Client: The target is an HTH domain-containing protein from Aquimarina: MNVIIKQIELIERVDQLIRLQATGCPISLSQRLGVSRTTLYRLINTMKELNAPVTYDPAAQSFVYEEAVGFQFGFYGRGVIRNTLMKHS

The starting nanobody, numbered sequentially along its chain, is: QVQLVESGGGLVQAGGSLRLSCTASGRTSGIVGTAWFRQAPGKERDRVSAIFFDDGFTWYHDSVKGRFTISRDNAKNTVYLQMNSLKPEDTAVYYCAALSRELTRTERYETYWGQGTQVTVSS

Structure prediction before any mutation:
Amino acid sequence: MNVIIKQIELIERVDQLIRLQATGCPISLSQRLGVSRTTLYRLINTMKELNAPVTYDPAAQSFVYEEAVGFQFGFYGRGVIRNTLMKHS
Amino acid sequence: QVQLVESGGGLVQAGGSLRLSCTASGRTSGIVGTAWFRQAPGKERDRVSAIFFDDGFTWYHDSVKGRFTISRDNAKNTVYLQMNSLKPEDTAVYYCAALSRELTRTERYETYWGQGTQVTVSS
Repeated sequence: MNVIIKQIELIERVDQLIRLQATGCPISLSQRLGVSRTTLYRLINTMKELNAPVTYDPAAQSFVYEEAVGFQFGFYGRGVIRNTLMKHS
Repeated sequence: QVQLVESGGGLVQAGGSLRLSCTASGRTSGIVGTAWFRQAPGKERDRVSAIFFDDGFTWYHDSVKGRFTISRDNAKNTVYLQMNSLKPEDTAVYYCAALSRELTRTERYETYWGQGTQVTVSS
């Protein structure tokens, strides 16, 4: 029930869908994410505030990135090699 | 790190069926979803269908909905596109693309592409 974690998960899902060009129209995307259209538009605005060049392309029936962008969340190691941490999730 | 090989393309009469396969090799454990695209001569590459592995969500372009079915065989690292009621306008090179989690400092996901398979639907 962590609001921040939920938002990150939704943004990550949208990013995945954009990269495979499979978001659908805003109504379909909101249904897929289990959120209202209002919540979806807030999420898209949040992505824009985080510098994602996201826009809706009606011809593609998908949200798209207008230019190449990388997406990353989380904490990362600083190059220390650890045998017990060689597993990846 | 991921290699994709498409197969199953060919020549078929209108109204016929084909089944495309996209088999992944290499570091396949990071793949989160696979999609089919197609490109007809002189046209831009267009989306066809997608499947996401975690929840089984499927997506279809309106032009193929009801005729094409995307599916996955987990044991074989293979995604299929069953194409029924084929029309001449379905003629294209079909590509599969896999979205893979790349837990690097700069990229969370990377997209890998196959080399494509030709589908030709004669009238």

Consultant: All structures and binding effects here are computed predictions, with no experimental measurements behind them.

Client: The first trial is Leu99Ser, in the binder's CDR3. How does it fare?

Consultant: It scores far below the starting sequence, which remains the working design. Leu99 rests against the target's helical Gln16, Arg19 and Leu20, whereas the serine variant cannot be placed reliably. A small polar side chain probably leaves that patch poorly covered.

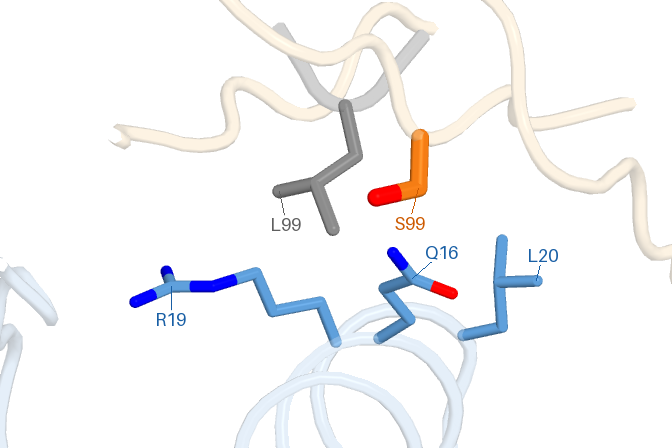
Leu99Ser beside target Gln16, Arg19 and Leu20, with the old side chain gray, the new one orange and target residues blue. Dashes in these pictures mark polar contacts in a single prediction; some don't hold up in repeat predictions, and the text doesn't count them.

Client: What about Leu99Thr?

Consultant: The calculation strongly disfavors it, again without a dependable binding pose. Threonine has a methyl group that serine lacks, but apparently cannot replace leucine's longer, fully nonpolar side chain.

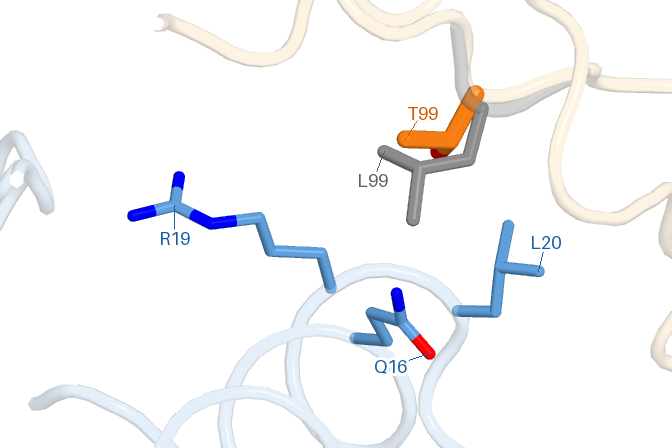
Leu99Thr overlaid on the earlier pose, near target Gln16, Arg19 and Leu20.

Client: And Val32Thr + Asp55Glu?

Consultant: The pair scores below the working design. The binder's Val32, in CDR1, only grazes target Gln16, while Asp55, in CDR2, forms a salt bridge with target Arg32. Glutamate keeps the charge but adds length, which might upset that pairing. The variant's pose is uncertain, though, and either substitution could be responsible.

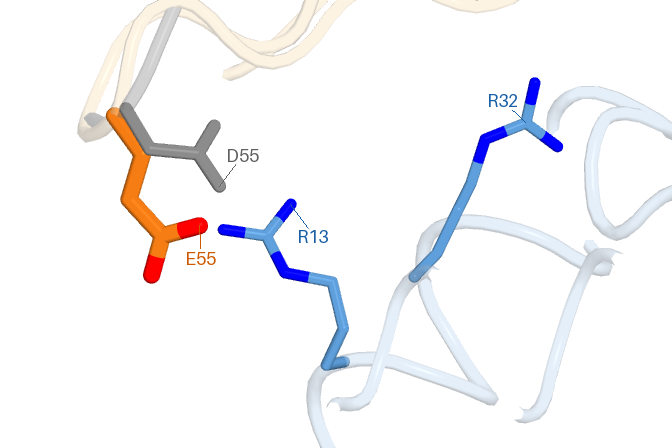
Asp55Glu with target Arg13 and Arg32.

Client: How does Leu99Val + Tyr109Gly do?

Consultant: It is disfavored, and no clear pose emerges. Valine shortens the nonpolar side chain at 99. Glycine removes the CDR3 tyrosine that lies against target Glu12 and Gln16 and hydrogen-bonds to both. Either loss could loosen the predicted hold on the helix.

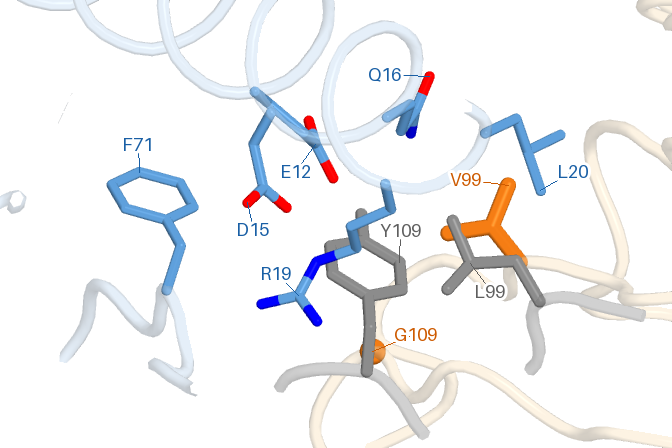
Leu99Val + Tyr109Gly near target Glu12, Gln16, Arg19 and Leu20.

Client: Suppose the only substitution is Tyr109Phe.

Consultant: That also scores below the working design, with no trustworthy placement. Phenylalanine keeps the ring and drops only the hydroxyl, which suggests that tyrosine's hydrogen bonding to target Glu12 and Gln16 matters alongside its packing.

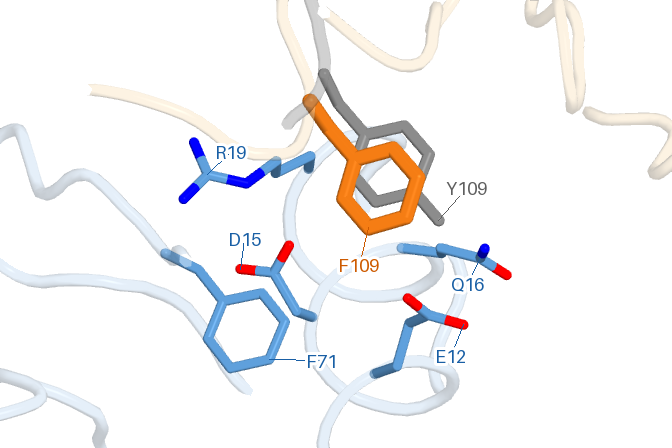
Tyr109Phe beside target Glu12, Asp15, Gln16 and Arg19.

Client: What happens with Thr106Asp + Glu107Asp, in CDR3?

Consultant: The calculation favors it, and it becomes the working design. Glu107 used its backbone to hydrogen-bond with target Gln72. Asp107 instead forms a salt bridge with Arg19, sits against Gly70 and hydrogen-bonds to the backbone of Phe71. The binder's Tyr109 also gains packing against Arg19, while position 106 hardly meets the target before or after. The shorter acid at 107 seems well placed between the target's helix and loop, although the improvement belongs to the pair.

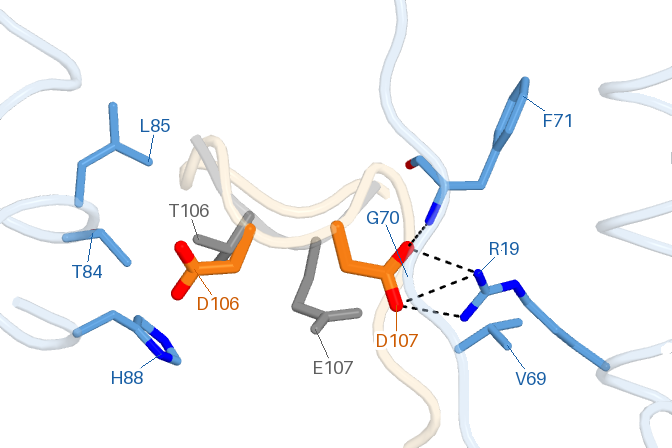
Thr106Asp + Glu107Asp near target Arg19, Gly70 and Phe71.

Client: From there, what does Phe52Leu + Asp106Ser give?

Consultant: It scores far below the working design, and its pose is unresolved. Phe52, in CDR2, covers target Gln16, Leu17 and Leu20, and leucine may be too small to replace that broad ring. Asp106 merely brushes target Gly70, so position 52 is the likelier cause, but this trial cannot separate them.

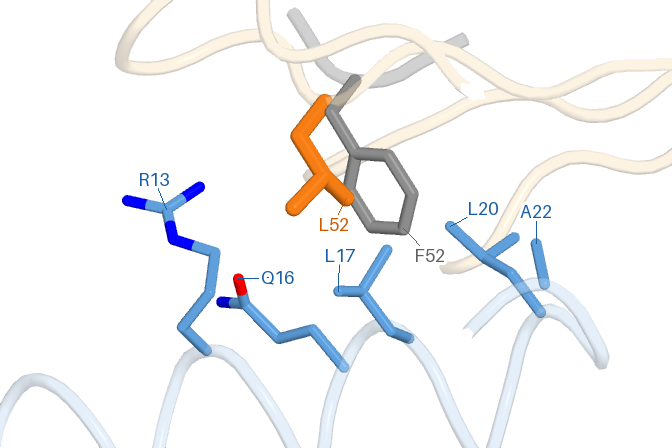
Phe52Leu among target Gln16, Leu17 and Leu20.

Client: And Asp106Glu + Arg108Trp?

Consultant: This pair is heavily disfavored, with no reliable complex predicted. The binder's Arg108 forms a salt bridge with target Glu12, packs against Glu12 and Phe71, and hydrogen-bonds to the backbone of Phe71 and Phe73. Tryptophan brings a rigid ring with no charge to offer Glu12. That plausibly matters more than lengthening the peripheral Asp106, though neither change is tested alone.

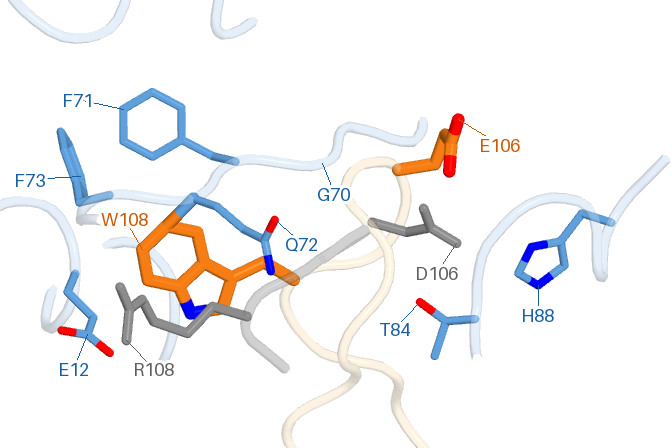
Asp106Glu + Arg108Trp near target Glu12, Phe71 and Phe73.

Client: How about Leu103Asp + Arg105Pro, in the same loop?

Consultant: It scores far above the working design and takes its place. Leu103 only skimmed target Ile81, whereas Asp103 hydrogen-bonds to Gln72. Arg105 lay against target Tyr76 and Ile81, and Pro105 keeps the Ile81 contact. Proline restricts the backbone and may steady CDR3 in a suitable shape, but the contacts alone hardly explain so large a gain.

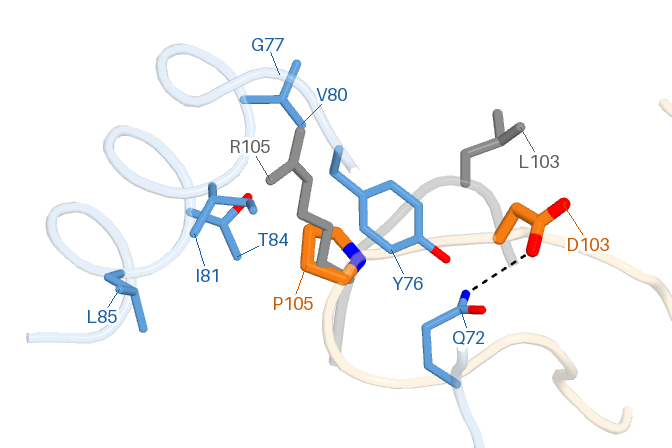
Leu103Asp + Arg105Pro near target Gln72, Tyr76 and Ile81.

Client: What is the prediction for Pro105Tyr + Asp107Glu?

Consultant: The calculation disfavors it. Tyr105 still meets target Ile81, but Glu107 loses aspartate's salt bridge to Arg19 and its hydrogen bond to the Phe71 backbone. The binder's Asp103 also loses its bond to Gln72, and Tyr109 its contacts with Arg19. The longer acid may fit poorly, or the loop may shift without proline.

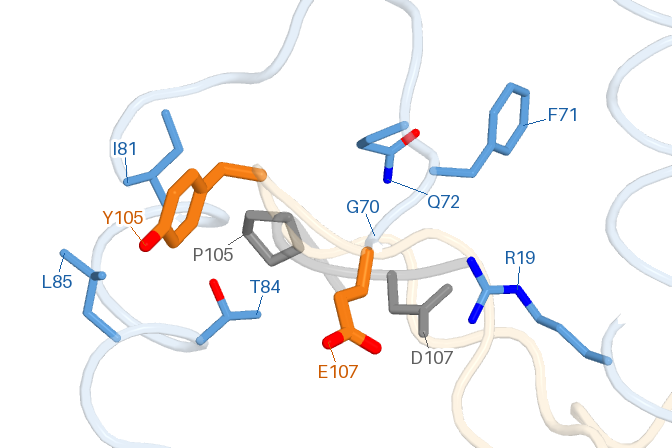
Pro105Tyr + Asp107Glu near target Arg19, Phe71 and Ile81.

Client: What does Tyr109Trp do?

Consultant: It scores far below the working design. Tryptophan still lies against target Glu12, Gln16 and Arg19, and finds a hydrogen bond to Asp15. However, tyrosine's hydrogen bonds to Glu12 and Gln16 disappear, as does the one from its backbone to Arg19. As with phenylalanine, an aromatic ring alone seems insufficient.

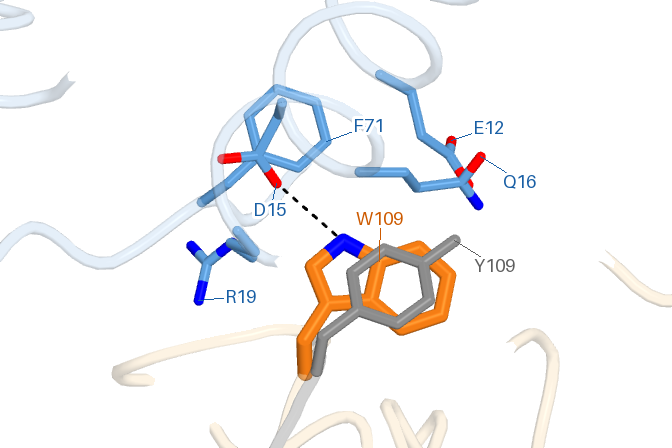
Tyr109Trp beside target Glu12, Asp15, Gln16 and Arg19.

Client: And Asp106Arg + Asp107Ser?

Consultant: That combination is disfavored. Position 106 stays at the fringe. Ser107 keeps the contact with target Gly70 but loses the Arg19 salt bridge and the bond to the Phe71 backbone. Again, binder Asp103 loses its bond to Gln72, and Tyr109 lets go of Arg19. Aspartate at 107 may help organize its neighbors, though the new positive charge at 106 could also contribute.

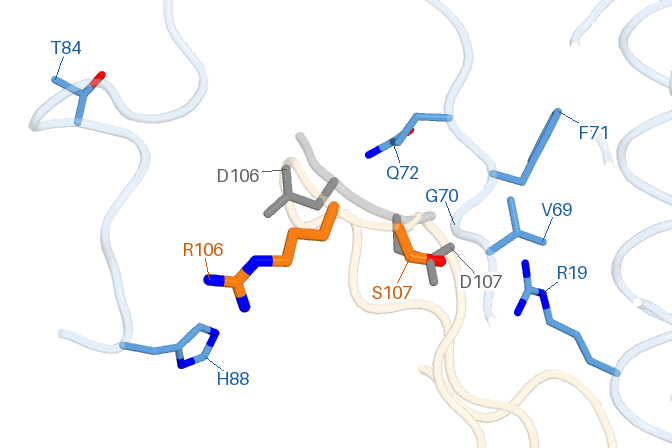
Asp106Arg + Asp107Ser near target Arg19, Gly70 and Phe71.

Client: How does Tyr109Glu compare?

Consultant: It scores far below the working design, and the prediction settles on no credible pose. Glutamate gives up the ring that lies along target Glu12, Gln16 and Arg19. It would also bring negative charge near Glu12 and Asp15, where repulsion is likely.

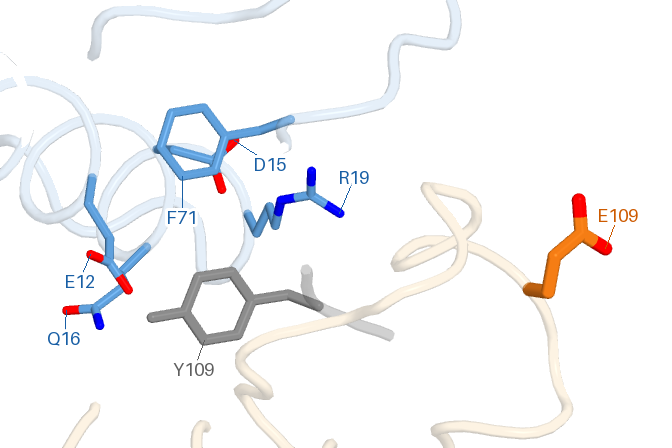
Tyr109Glu overlaid on the earlier pose, near target Glu12, Asp15, Gln16 and Arg19.

Client: What about Trp59Leu, in CDR2?

Consultant: The calculation favors it, so it joins the working design. Tryptophan rested on Ala22 in a target loop, while leucine contacts both Ala22 and Gly24. The binder's Phe52 now reaches Ala22 too, and framework Asp62 gains hydrogen bonds to target Gln61, although Arg47 stops packing against Ala60. The smaller nonpolar side chain may let this face of the binder settle more snugly.

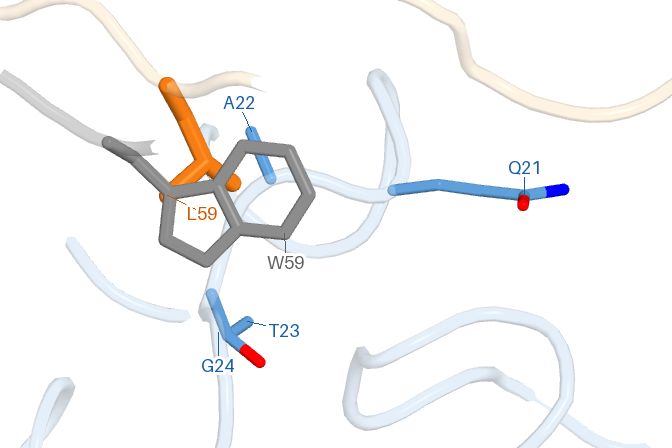
Trp59Leu beside target Gln21, Ala22, Thr23 and Gly24.

Client: And Ala97Arg, at the base of CDR3?

Consultant: It scores about level with the working design and is not kept. Alanine scarcely reaches target Leu20, whereas arginine packs against it and hydrogen-bonds to the backbone of Arg19. Binder Pro105 also picks up Tyr76, but Phe37 loses contact with Leu20 and Asp103 loses its bond to Gln72. The gains and losses appear to cancel.

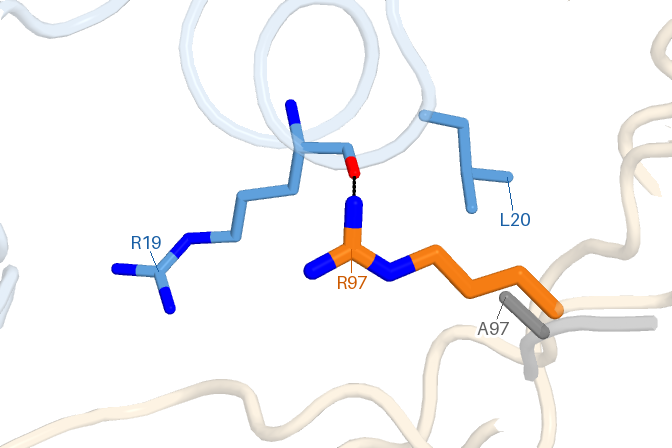
Ala97Arg beside target Arg19 and Leu20.

Client: What comes of Leu99Ser + Tyr109Lys?

Consultant: It is strongly disfavored, and the binder shifts on the target. Of leucine's partners, Ser99 keeps only Leu20. Lys109 retains the backbone hydrogen bond to Arg19 but loses tyrosine's packing and its bonds to Glu12 and Gln16. Elsewhere, binder Val32 meets Gln16 and Asp55 pairs with Arg13, while Asp62 loses contacts with Gln61 and Asp103 its bond to Gln72. Uncovering the helix is the probable cause, consistent with the earlier changes at both positions.

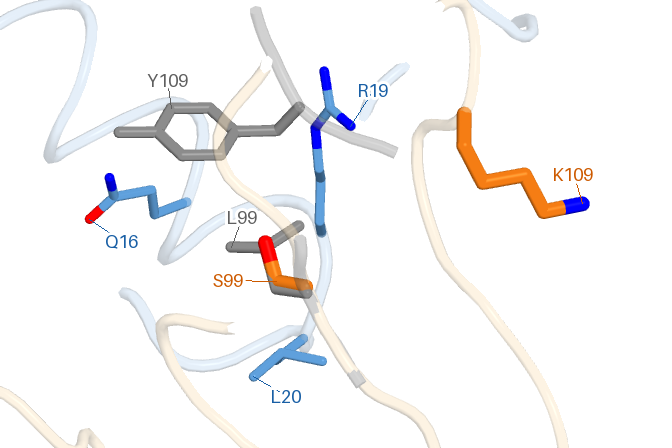
Leu99Ser + Tyr109Lys near target Gln16, Arg19 and Leu20, with the old binder overlaid on the new pose.

Client: Which design is best overall?

Consultant: The one carrying Trp59Leu + Leu103Asp + Arg105Pro + Thr106Asp + Glu107Asp. It scores far above the starting nanobody, and its interface is predicted with confidence.

Its sequence is: QVQLVESGGGLVQAGGSLRLSCTASGRTSGIVGTAWFRQAPGKERDRVSAIFFDDGFTLYHDSVKGRFTISRDNAKNTVYLQMNSLKPEDTAVYYCAALSREDTPDDRYETYWGQGTQVTVSS

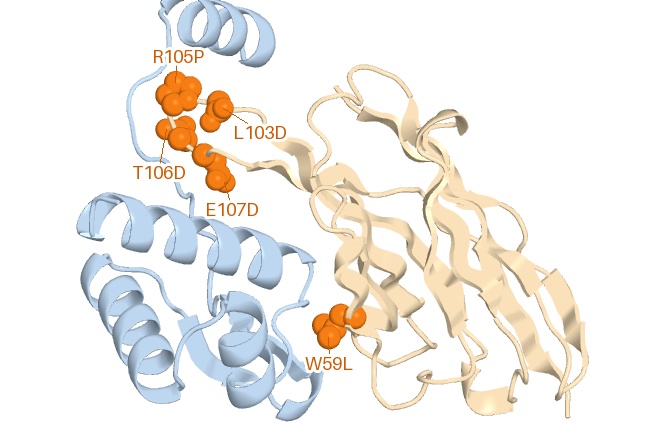
The final complex, with the target pale blue, the binder pale orange and side chains that differ from the start as orange spheres.

Client: So what does this target want from a binder?

Consultant: The predictions favor nonpolar cover over the target helix around Gln16, Leu17 and Leu20, supplied by the binder's Leu99 and Phe52. They also favor precisely placed polar groups: Tyr109 with its hydroxyl toward target Glu12 and Gln16, Arg108 between Glu12 and the Phe71 loop, and the short acid Asp107 against Arg19. Binder Asp54 and Asp55 complement target Arg13 and Arg32.

At the edges, leucine is preferred to tryptophan at 59, beside target Ala22 and Gly24. Asp103, facing target Gln72, and Pro105 are favored as a pair. The support for positions 52, 55, 107 and 108 likewise comes from paired substitutions, and Asp54 is untested.

The predictions argue against small polar residues at 99 and against every replacement tried for Tyr109, even other aromatics. They also disfavor designs that shrink Phe52, remove Arg108's charge, or lengthen or neutralize Asp107. Extra bulk at 97 brings no predicted gain, apparently because its new contacts come at the cost of existing ones.